Tuning a nanobody against the LexA repressor

How does a binder fit a surface where positive, negative and oily side chains lie close together? Covering nonpolar groups is favorable, but covering a charge strips away water that something must replace. A nanobody meets this problem on the LexA repressor of an unclassified Ferrovum.

Target sequence: MKSLFRFYTLAKELESQAPYQDIDSVGKEILYMIGNARQHNQMISVSDILRQQDLASPATLHARLKHLREAGFIEILPGEDNRFKFLKPSQITLDYFNQLTKYLKKSAQIN

Starting nanobody: EVQLVESGGGLVQAGGSLRLSCVASGIIDDTIAHAWYRQPPGNERDWVATIYKDYKNEADSVKGRFTVSRDNAKNTLYLQMNSLEPEDTATYYCWDGQEEIWGQGTLVTVSS

The predicted pose of the binder on its target:
Amino acid sequence: MKSLFRFYTLAKELESQAPYQDIDSVGKEILYMIGNARQHNQMISVSDILRQQDLASPATLHARLKHLREAGFIEILPGEDNRFKFLKPSQITLDYFNQLTKYLKKSAQIN
Amino acid sequence: EVQLVESGGGLVQAGGSLRLSCVASGIIDDTIAHAWYRQPPGNERDWVATIYKDYKNEADSVKGRFTVSRDNAKNTLYLQMNSLEPEDTATYYCWDGQEEIWGQGTLVTVSS
Repeated sequence: MKSLFRFYTLAKELESQAPYQDIDSVGKEILYMIGNARQHNQMISVSDILRQQDLASPATLHARLKHLREAGFIEILPGEDNRFKFLKPSQITLDYFNQLTKYLKKSAQIN
Repeated sequence: EVQLVESGGGLVQAGGSLRLSCVASGIIDDTIAHAWYRQPPGNERDWVATIYKDYKNEADSVKGRFTVSRDNAKNTLYLQMNSLEPEDTATYYCWDGQEEIWGQGTLVTVSS
């Protein structure tokens, strides 16, 4: 269990810093969904996120998507205005996941 | 600092084909979305096609006629344009989603 708590400590420190400090738990779950879709070569849309009503209301999910986009964590792919809007993580979000991955690897080396 | 250089434009008869190229000075990889846009004379710039990882999509007005593709080894984005029509006349721009920059454009003129 020392490795797990080492990782949590490092992750919480990272998440307390700019630019990540204003992302709440719903926002982080949205980032994980988008990152997981990318990891599996799947496209994920705004509509897919808004249907996750176990996570939050559609209004809350919409507000968090708007915040994440305005803060530069996610991007809507260019496309037809009246079609599904697919999402990708921005570089800042990929950097966040990469840093967490480094912490996970370093923490696994501690017994 | 990515720079984008489009080429392959020109004058073509209706029904003809052209292939546009966009060479990037930086690295093209699967984390970056790229797109083609076009600006018809006297009009705003319109979206034409997007490529990101394995995802490809083209605007309804060109679907089935235009195909976007990418060669990561050559840092080059392509737009294959078939069955060209006079309304396809425009300056075509390449767009890079990481730097949010445009190329200088390549003019396509389709005569009847």

Every structure and every effect on binding described here comes from computation, not from experiment. Residues are numbered sequentially along each chain, without an antibody numbering scheme, and the binder's variable loops are called CDR1, CDR2 and CDR3. Each trial makes replacements in the current lead, initially the starting nanobody, and is judged against it.

What is the impact of D30T/T31Y/G97S on binding strength? Predicted strength falls sharply. In the lead's CDR1, Asp30 forms a salt bridge with target Arg38, while Thr31 rests on target Leu94 and hydrogen-bonds through its backbone to target Lys88. Gly97 in CDR3 only grazes target Glu75. The variant cannot be placed reliably, so lost charge and added bulk are only possible causes.

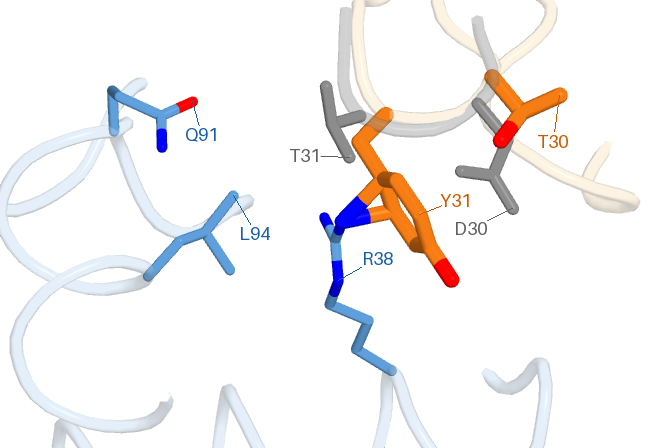
T31Y and D30T near target Arg38, Gln91 and Leu94, with old side chains gray, new ones orange and target residues blue. The close-ups each come from a single predicted structure, whose polar contacts are dashed; the description keeps to bonds found in a majority of the models.

Does Y52D confer improved recognition of the target? No, predicted recognition worsens. Tyr52 in CDR2 hydrogen-bonds to target Arg38 and lies against target Met43, Leu77 and Lys88. Aspartate forms salt bridges with Arg38 and Lys88 but gives up Met43. Binder Asp30 also loses its salt bridge, and binder Thr31 leaves target Leu94. The new charge pairs apparently fail to repay those losses.

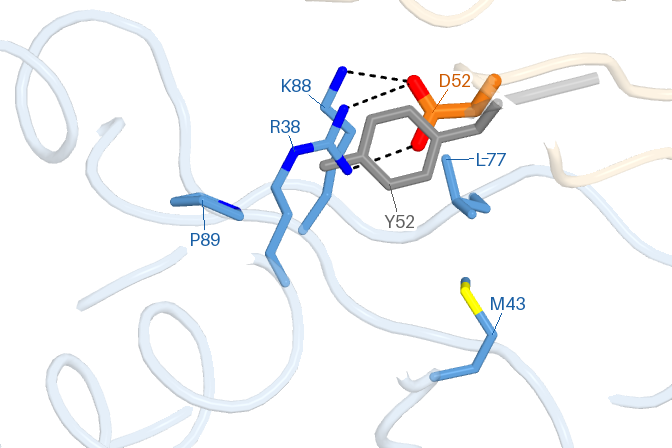
Y52D among target Arg38, Met43, Leu77 and Lys88.

For binding to the target, is T31N/K53R/Q98D an upgrade or a downgrade? A predicted upgrade, and it becomes the current lead. Binder Asn31 trades threonine's contacts for a hydrogen bond to target Arg38. In CDR2, Arg53 lies against Arg38 despite their like charges, as lysine did, and adds a hydrogen bond to its backbone. Binder Asp54 takes over lysine's bond to target Asn41. Meanwhile, binder Tyr52 loses its bond to Arg38, and Asp98 in CDR3 approaches the like charge of target Glu75. No single replacement can be credited.

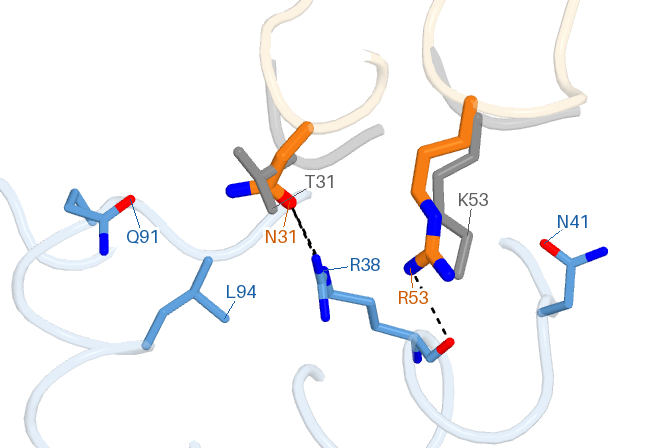
T31N and K53R near target Arg38, Asn41 and Leu94.

Is N31D/R53G/Y55S an improvement or a regression over the current lead? A large predicted regression. Binder Asp31 gains a salt bridge with target Arg38, but Gly53 makes no lasting contact. Tyr55 in CDR2 covers target Met43, Leu77 and Phe86, whereas serine keeps only Met43 and adds a hydrogen bond to the backbone of target Asn41. Binder Tyr52 also leaves Met43. Lost packing plausibly outweighs the polar gains.

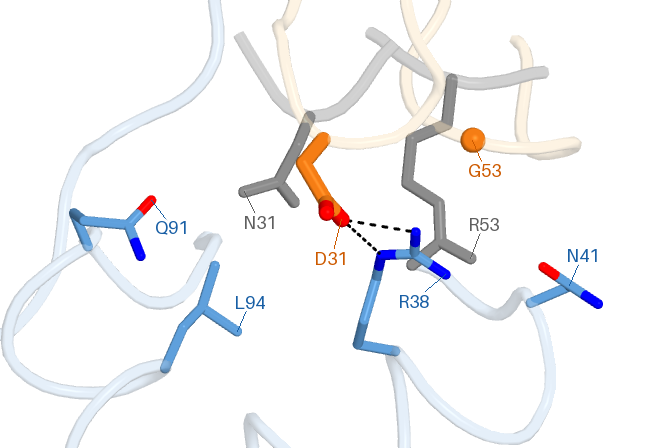
N31D and R53G near target Arg38, Asn41 and Leu94.

Would dropping Y52N mean missing a better binder? No, drop it; predicted binding declines steeply. The binder gives up the ring that lies on target Met43, Leu77 and Lys88, and no dependable bound arrangement emerges. Asparagine resembles aspartate in size but cannot form its compensating salt bridges, which may explain the heavier loss.

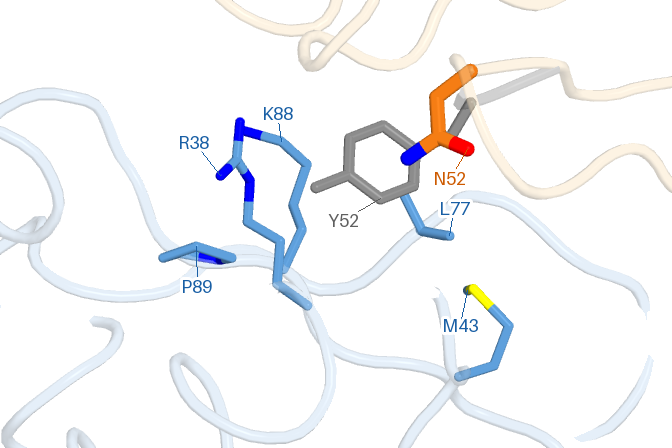
Y52N superimposed on the lead's pose, near target Arg38, Met43, Leu77 and Lys88.

What does G97K do to binding strength? Computed strength decreases greatly. Binder Gly97 lies just within reach of target Glu75, so lysine might seem a natural partner, yet the variant has no reliable placement. The contacts do not explain this, though a charge may be awkward so near the nonpolar target Leu77.

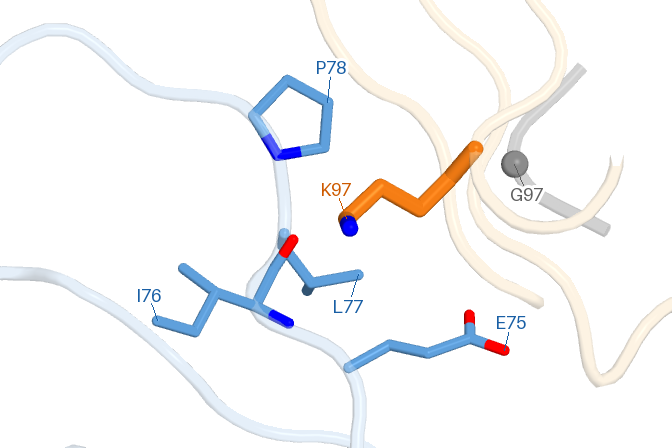
G97K overlaid on the lead's pose, beside target Glu75, Ile76, Leu77 and Pro78.

Does A33I/T50F/G97N improve recognition of the target? No, modelled recognition is far worse, and the bound geometry is uncertain. Thr50 in CDR2 hydrogen-bonds to the backbone of target Pro78, which a phenylalanine side chain cannot do. Ala33 in CDR1 brushes target Leu77 and Lys88, and binder Gly97 brushes target Glu75. All three replacements add bulk, so crowding is another possibility.

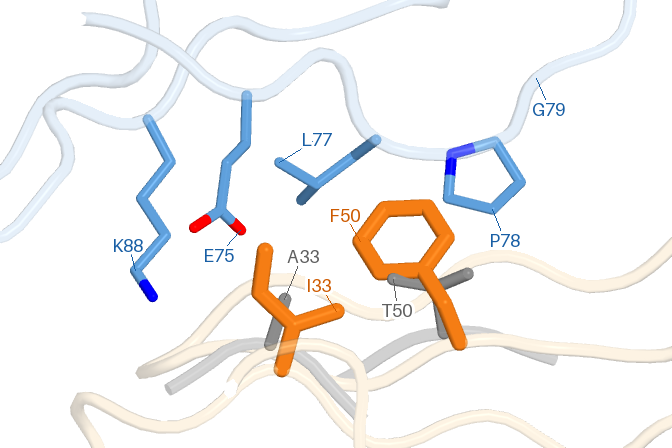
T50F and A33I near target Leu77, Pro78, Gly79 and Lys88.

Is the Y52R/R53I/Y55T variant an upgrade or a downgrade? A severe predicted downgrade. CDR2 loses both rings that cover target Met43 and Leu77, along with the arginine lying against target Arg38. No trustworthy complex shows what the new side chains do, but removing so much packing is a likely cause.

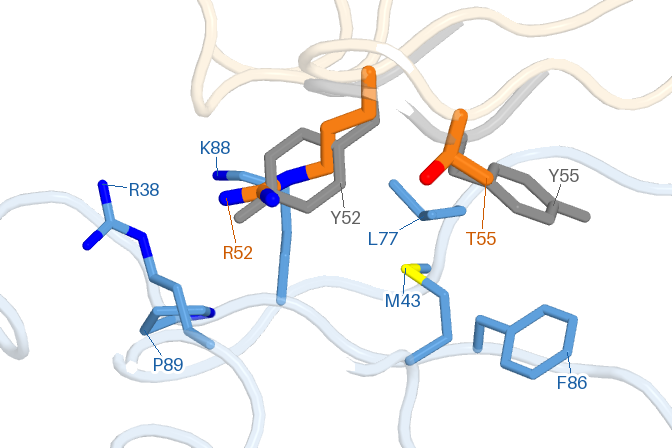
Y52R and Y55T set on the lead's pose, near target Arg38, Met43, Leu77 and Phe86.

In terms of binding, is N31Q/Y52L/R53W an improvement or a regression? A large computed regression, with no settled way of docking. Binder Asn31 and Arg53 both hydrogen-bond to target Arg38 in the lead, and both are replaced. Leucine keeps binder position 52 hydrophobic but lacks tyrosine's flat face and hydroxyl. These effects cannot be separated.

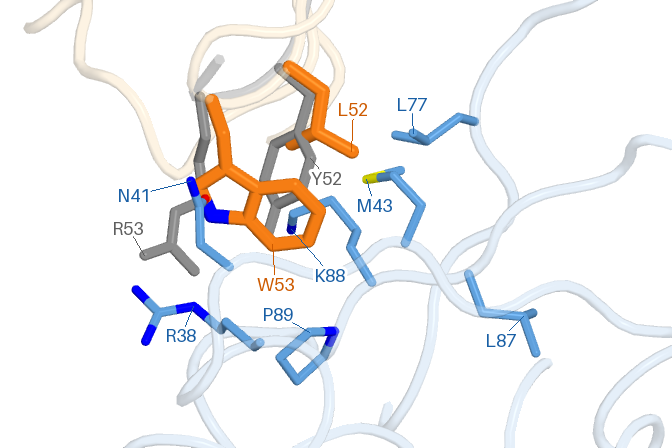
R53W and Y52L overlaid on the lead's pose, near target Arg38, Asn41, Met43 and Leu77.

Would leaving out D54S mean missing a better binder? No, leave it out; predicted binding declines. Asp54 in CDR2 hydrogen-bonds to Asn41 in a target loop, while serine scarcely reaches that residue. A short hydroxyl side chain seems a poor substitute for the carboxylate.

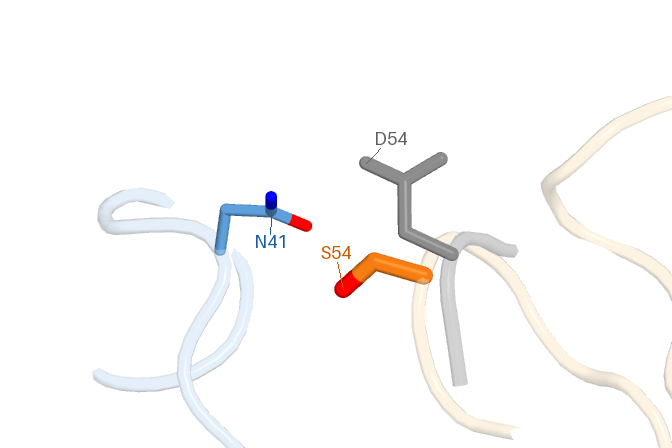
D54S beside target Asn41.

How does Y52K affect binding strength? It is predicted to fall sharply, and the variant finds no convincing position on the target. Where binder Tyr52 offers a broad ring to target Met43, Leu77 and Lys88, lysine offers a flexible chain whose charge may be repelled by target Arg38 and Lys88.

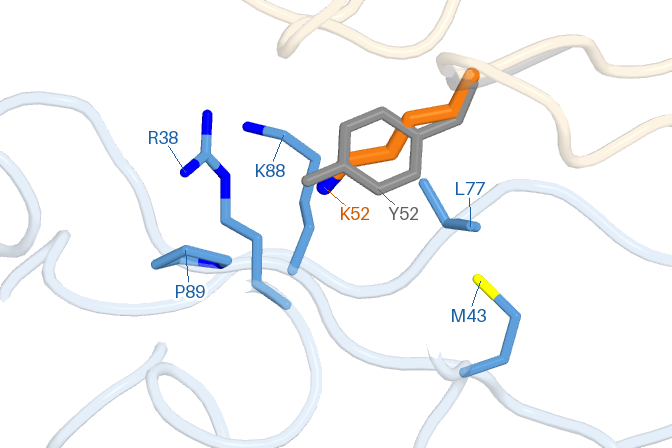
Y52K superimposed on the lead's pose, among target Arg38, Met43, Leu77 and Lys88.

Does N31K/Y52D/A59H confer better recognition? No, predicted recognition worsens greatly, leaving the new contacts unknown. The binder loses Asn31, a hydrogen-bond partner of target Arg38, and the Tyr52 ring. Ala59 in CDR2 only skims target Glu80. Y52D is unfavorable alone in the starting design and probably contributes here too.

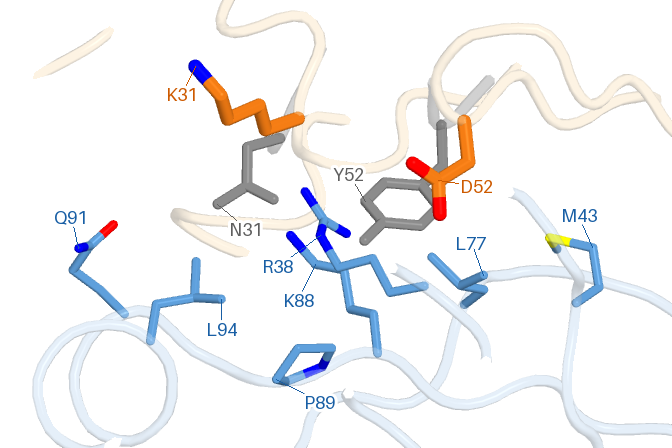
Y52D and N31K near target Arg38, Met43, Lys88 and Leu94.

For binding, is I32D an upgrade or a downgrade? A computed upgrade, carried forward as the current lead. Neither isoleucine nor aspartate at this CDR1 position keeps in contact with the target. Elsewhere, binder Tyr52 regains its hydrogen bond to target Arg38, and framework Asp60 stops resting on target Glu80. The effect seems indirect, perhaps through loop shape or longer-range attraction to the target's positive charges.

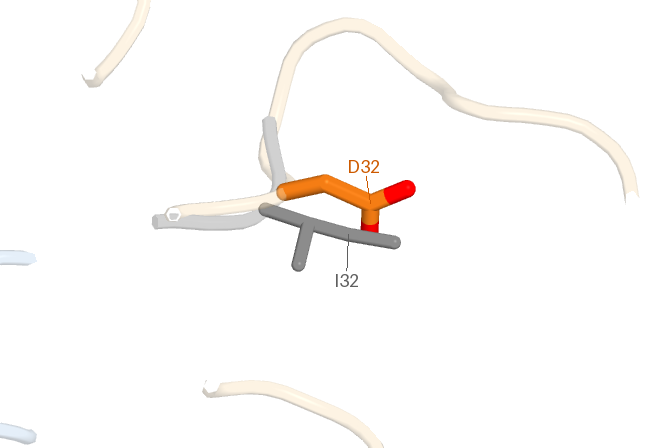
I32D, with no target residue near enough to be drawn.

Is N31K alone an improvement or a regression over the current lead? A predicted regression. In this lead, Asn31 hydrogen-bonds to target Arg38 and the backbone of target Pro89, bonds through its own backbone to target Lys88, and nestles against target Leu94. Lysine exchanges all this for a hydrogen bond to target Gln91. Binder Asp30 and Asp98 also lose their salt bridges to Arg38 and Lys88, respectively. A long, positive side chain appears to upset this basic neighborhood.

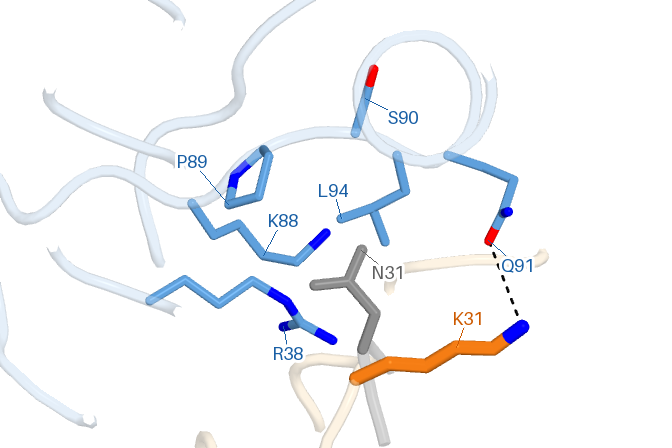
N31K among target Arg38, Lys88, Pro89, Gln91 and Leu94.

Would discarding Y52Q/R53K/Y55H mean missing a better binder? No, discard it; modelled binding declines steeply, and no reliable complex is found. Lysine at binder position 53 is tolerated in the starting design, so suspicion falls on the loss of the tyrosines. Glutamine and histidine are smaller and more polar, and probably cover target Met43, Leu77 and Phe86 poorly.

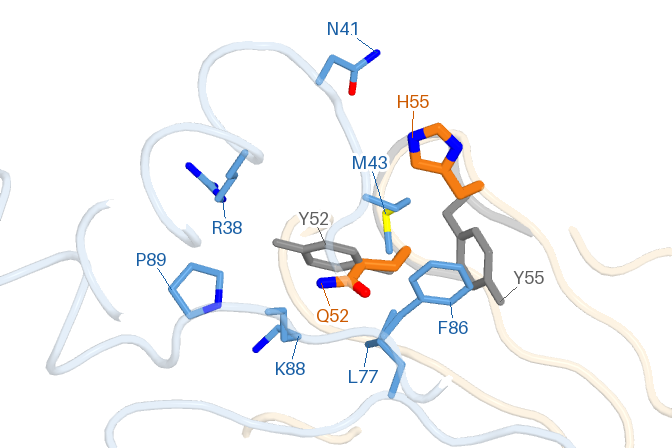
Y52Q and Y55H set on the lead's pose, near target Arg38, Met43, Leu77 and Phe86.

What is the impact of R53G on binding strength? Predicted strength decreases. Binder Arg53 lies along target Arg38 and hydrogen-bonds to its backbone, whereas glycine hardly meets it. Binder Asp30 loses its salt bridge to Arg38 as well. Arginine's contacts seem to be worth more than relief from like-charge repulsion.

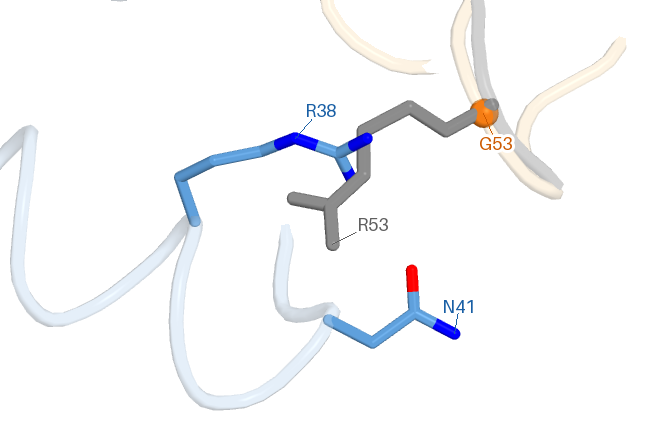
R53G beside target Arg38 and Asn41.

Does G97L confer improved recognition of the target? Yes, predicted recognition improves, and the variant becomes the current lead. Where glycine only grazes target Glu75, Leu97 in CDR3 presses against both Glu75 and target Leu77. Binder Asp60 settles back onto target Glu80, although binder Trp95 leaves target Pro78. Given lysine's poor result here, the space appears to suit nonpolar bulk.

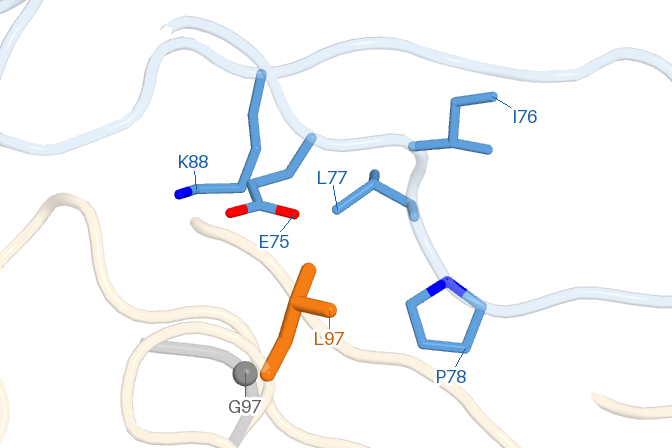
G97L near target Glu75, Leu77, Pro78 and Lys88.

The best design overall carries T31N/I32D/K53R/G97L/Q98D. It is predicted to bind far better than the starting nanobody, and its interface is modelled with confidence.

Final sequence: EVQLVESGGGLVQAGGSLRLSCVASGIIDDNDAHAWYRQPPGNERDWVATIYRDYKNEADSVKGRFTVSRDNAKNTLYLQMNSLEPEDTATYYCWDLDEEIWGQGTLVTVSS

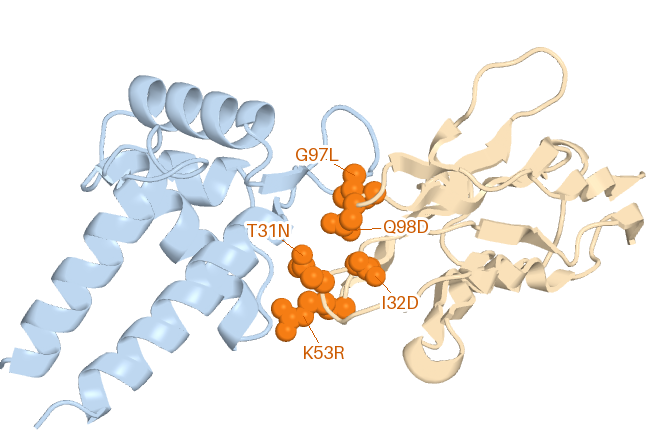
The whole final complex, with the target pale blue, the binder pale orange and side chains that differ from the start as orange spheres.

What does this target want from a binder? The predictions favor a hydrophobic center, with binder Tyr52 and Tyr55 together covering target Met43, Leu77 and Phe86, and binder Leu97 extending that cover. Around target Arg38, they favor an acid at binder position 30, asparagine at 31 and arginine at 53, with a further acid at 32 that makes no steady contact. Binder Asp54 supplies a hydrogen bond to target Asn41, and binder Asp98 pairs with target Lys88, though its separate value is untested. Binder Ala35, Trp47, Thr50 and Asp60, all unchanged, hold the target loop from Pro78 to Arg83.

The predictions disfavor trading the ring at binder position 52 for a small polar or charged side chain, placing lysine at 31 or 97, and cutting 53 to glycine or 54 to serine. Replacing binder Asp30, Thr50 or Tyr55 also looks risky, although that evidence comes only from combined replacements.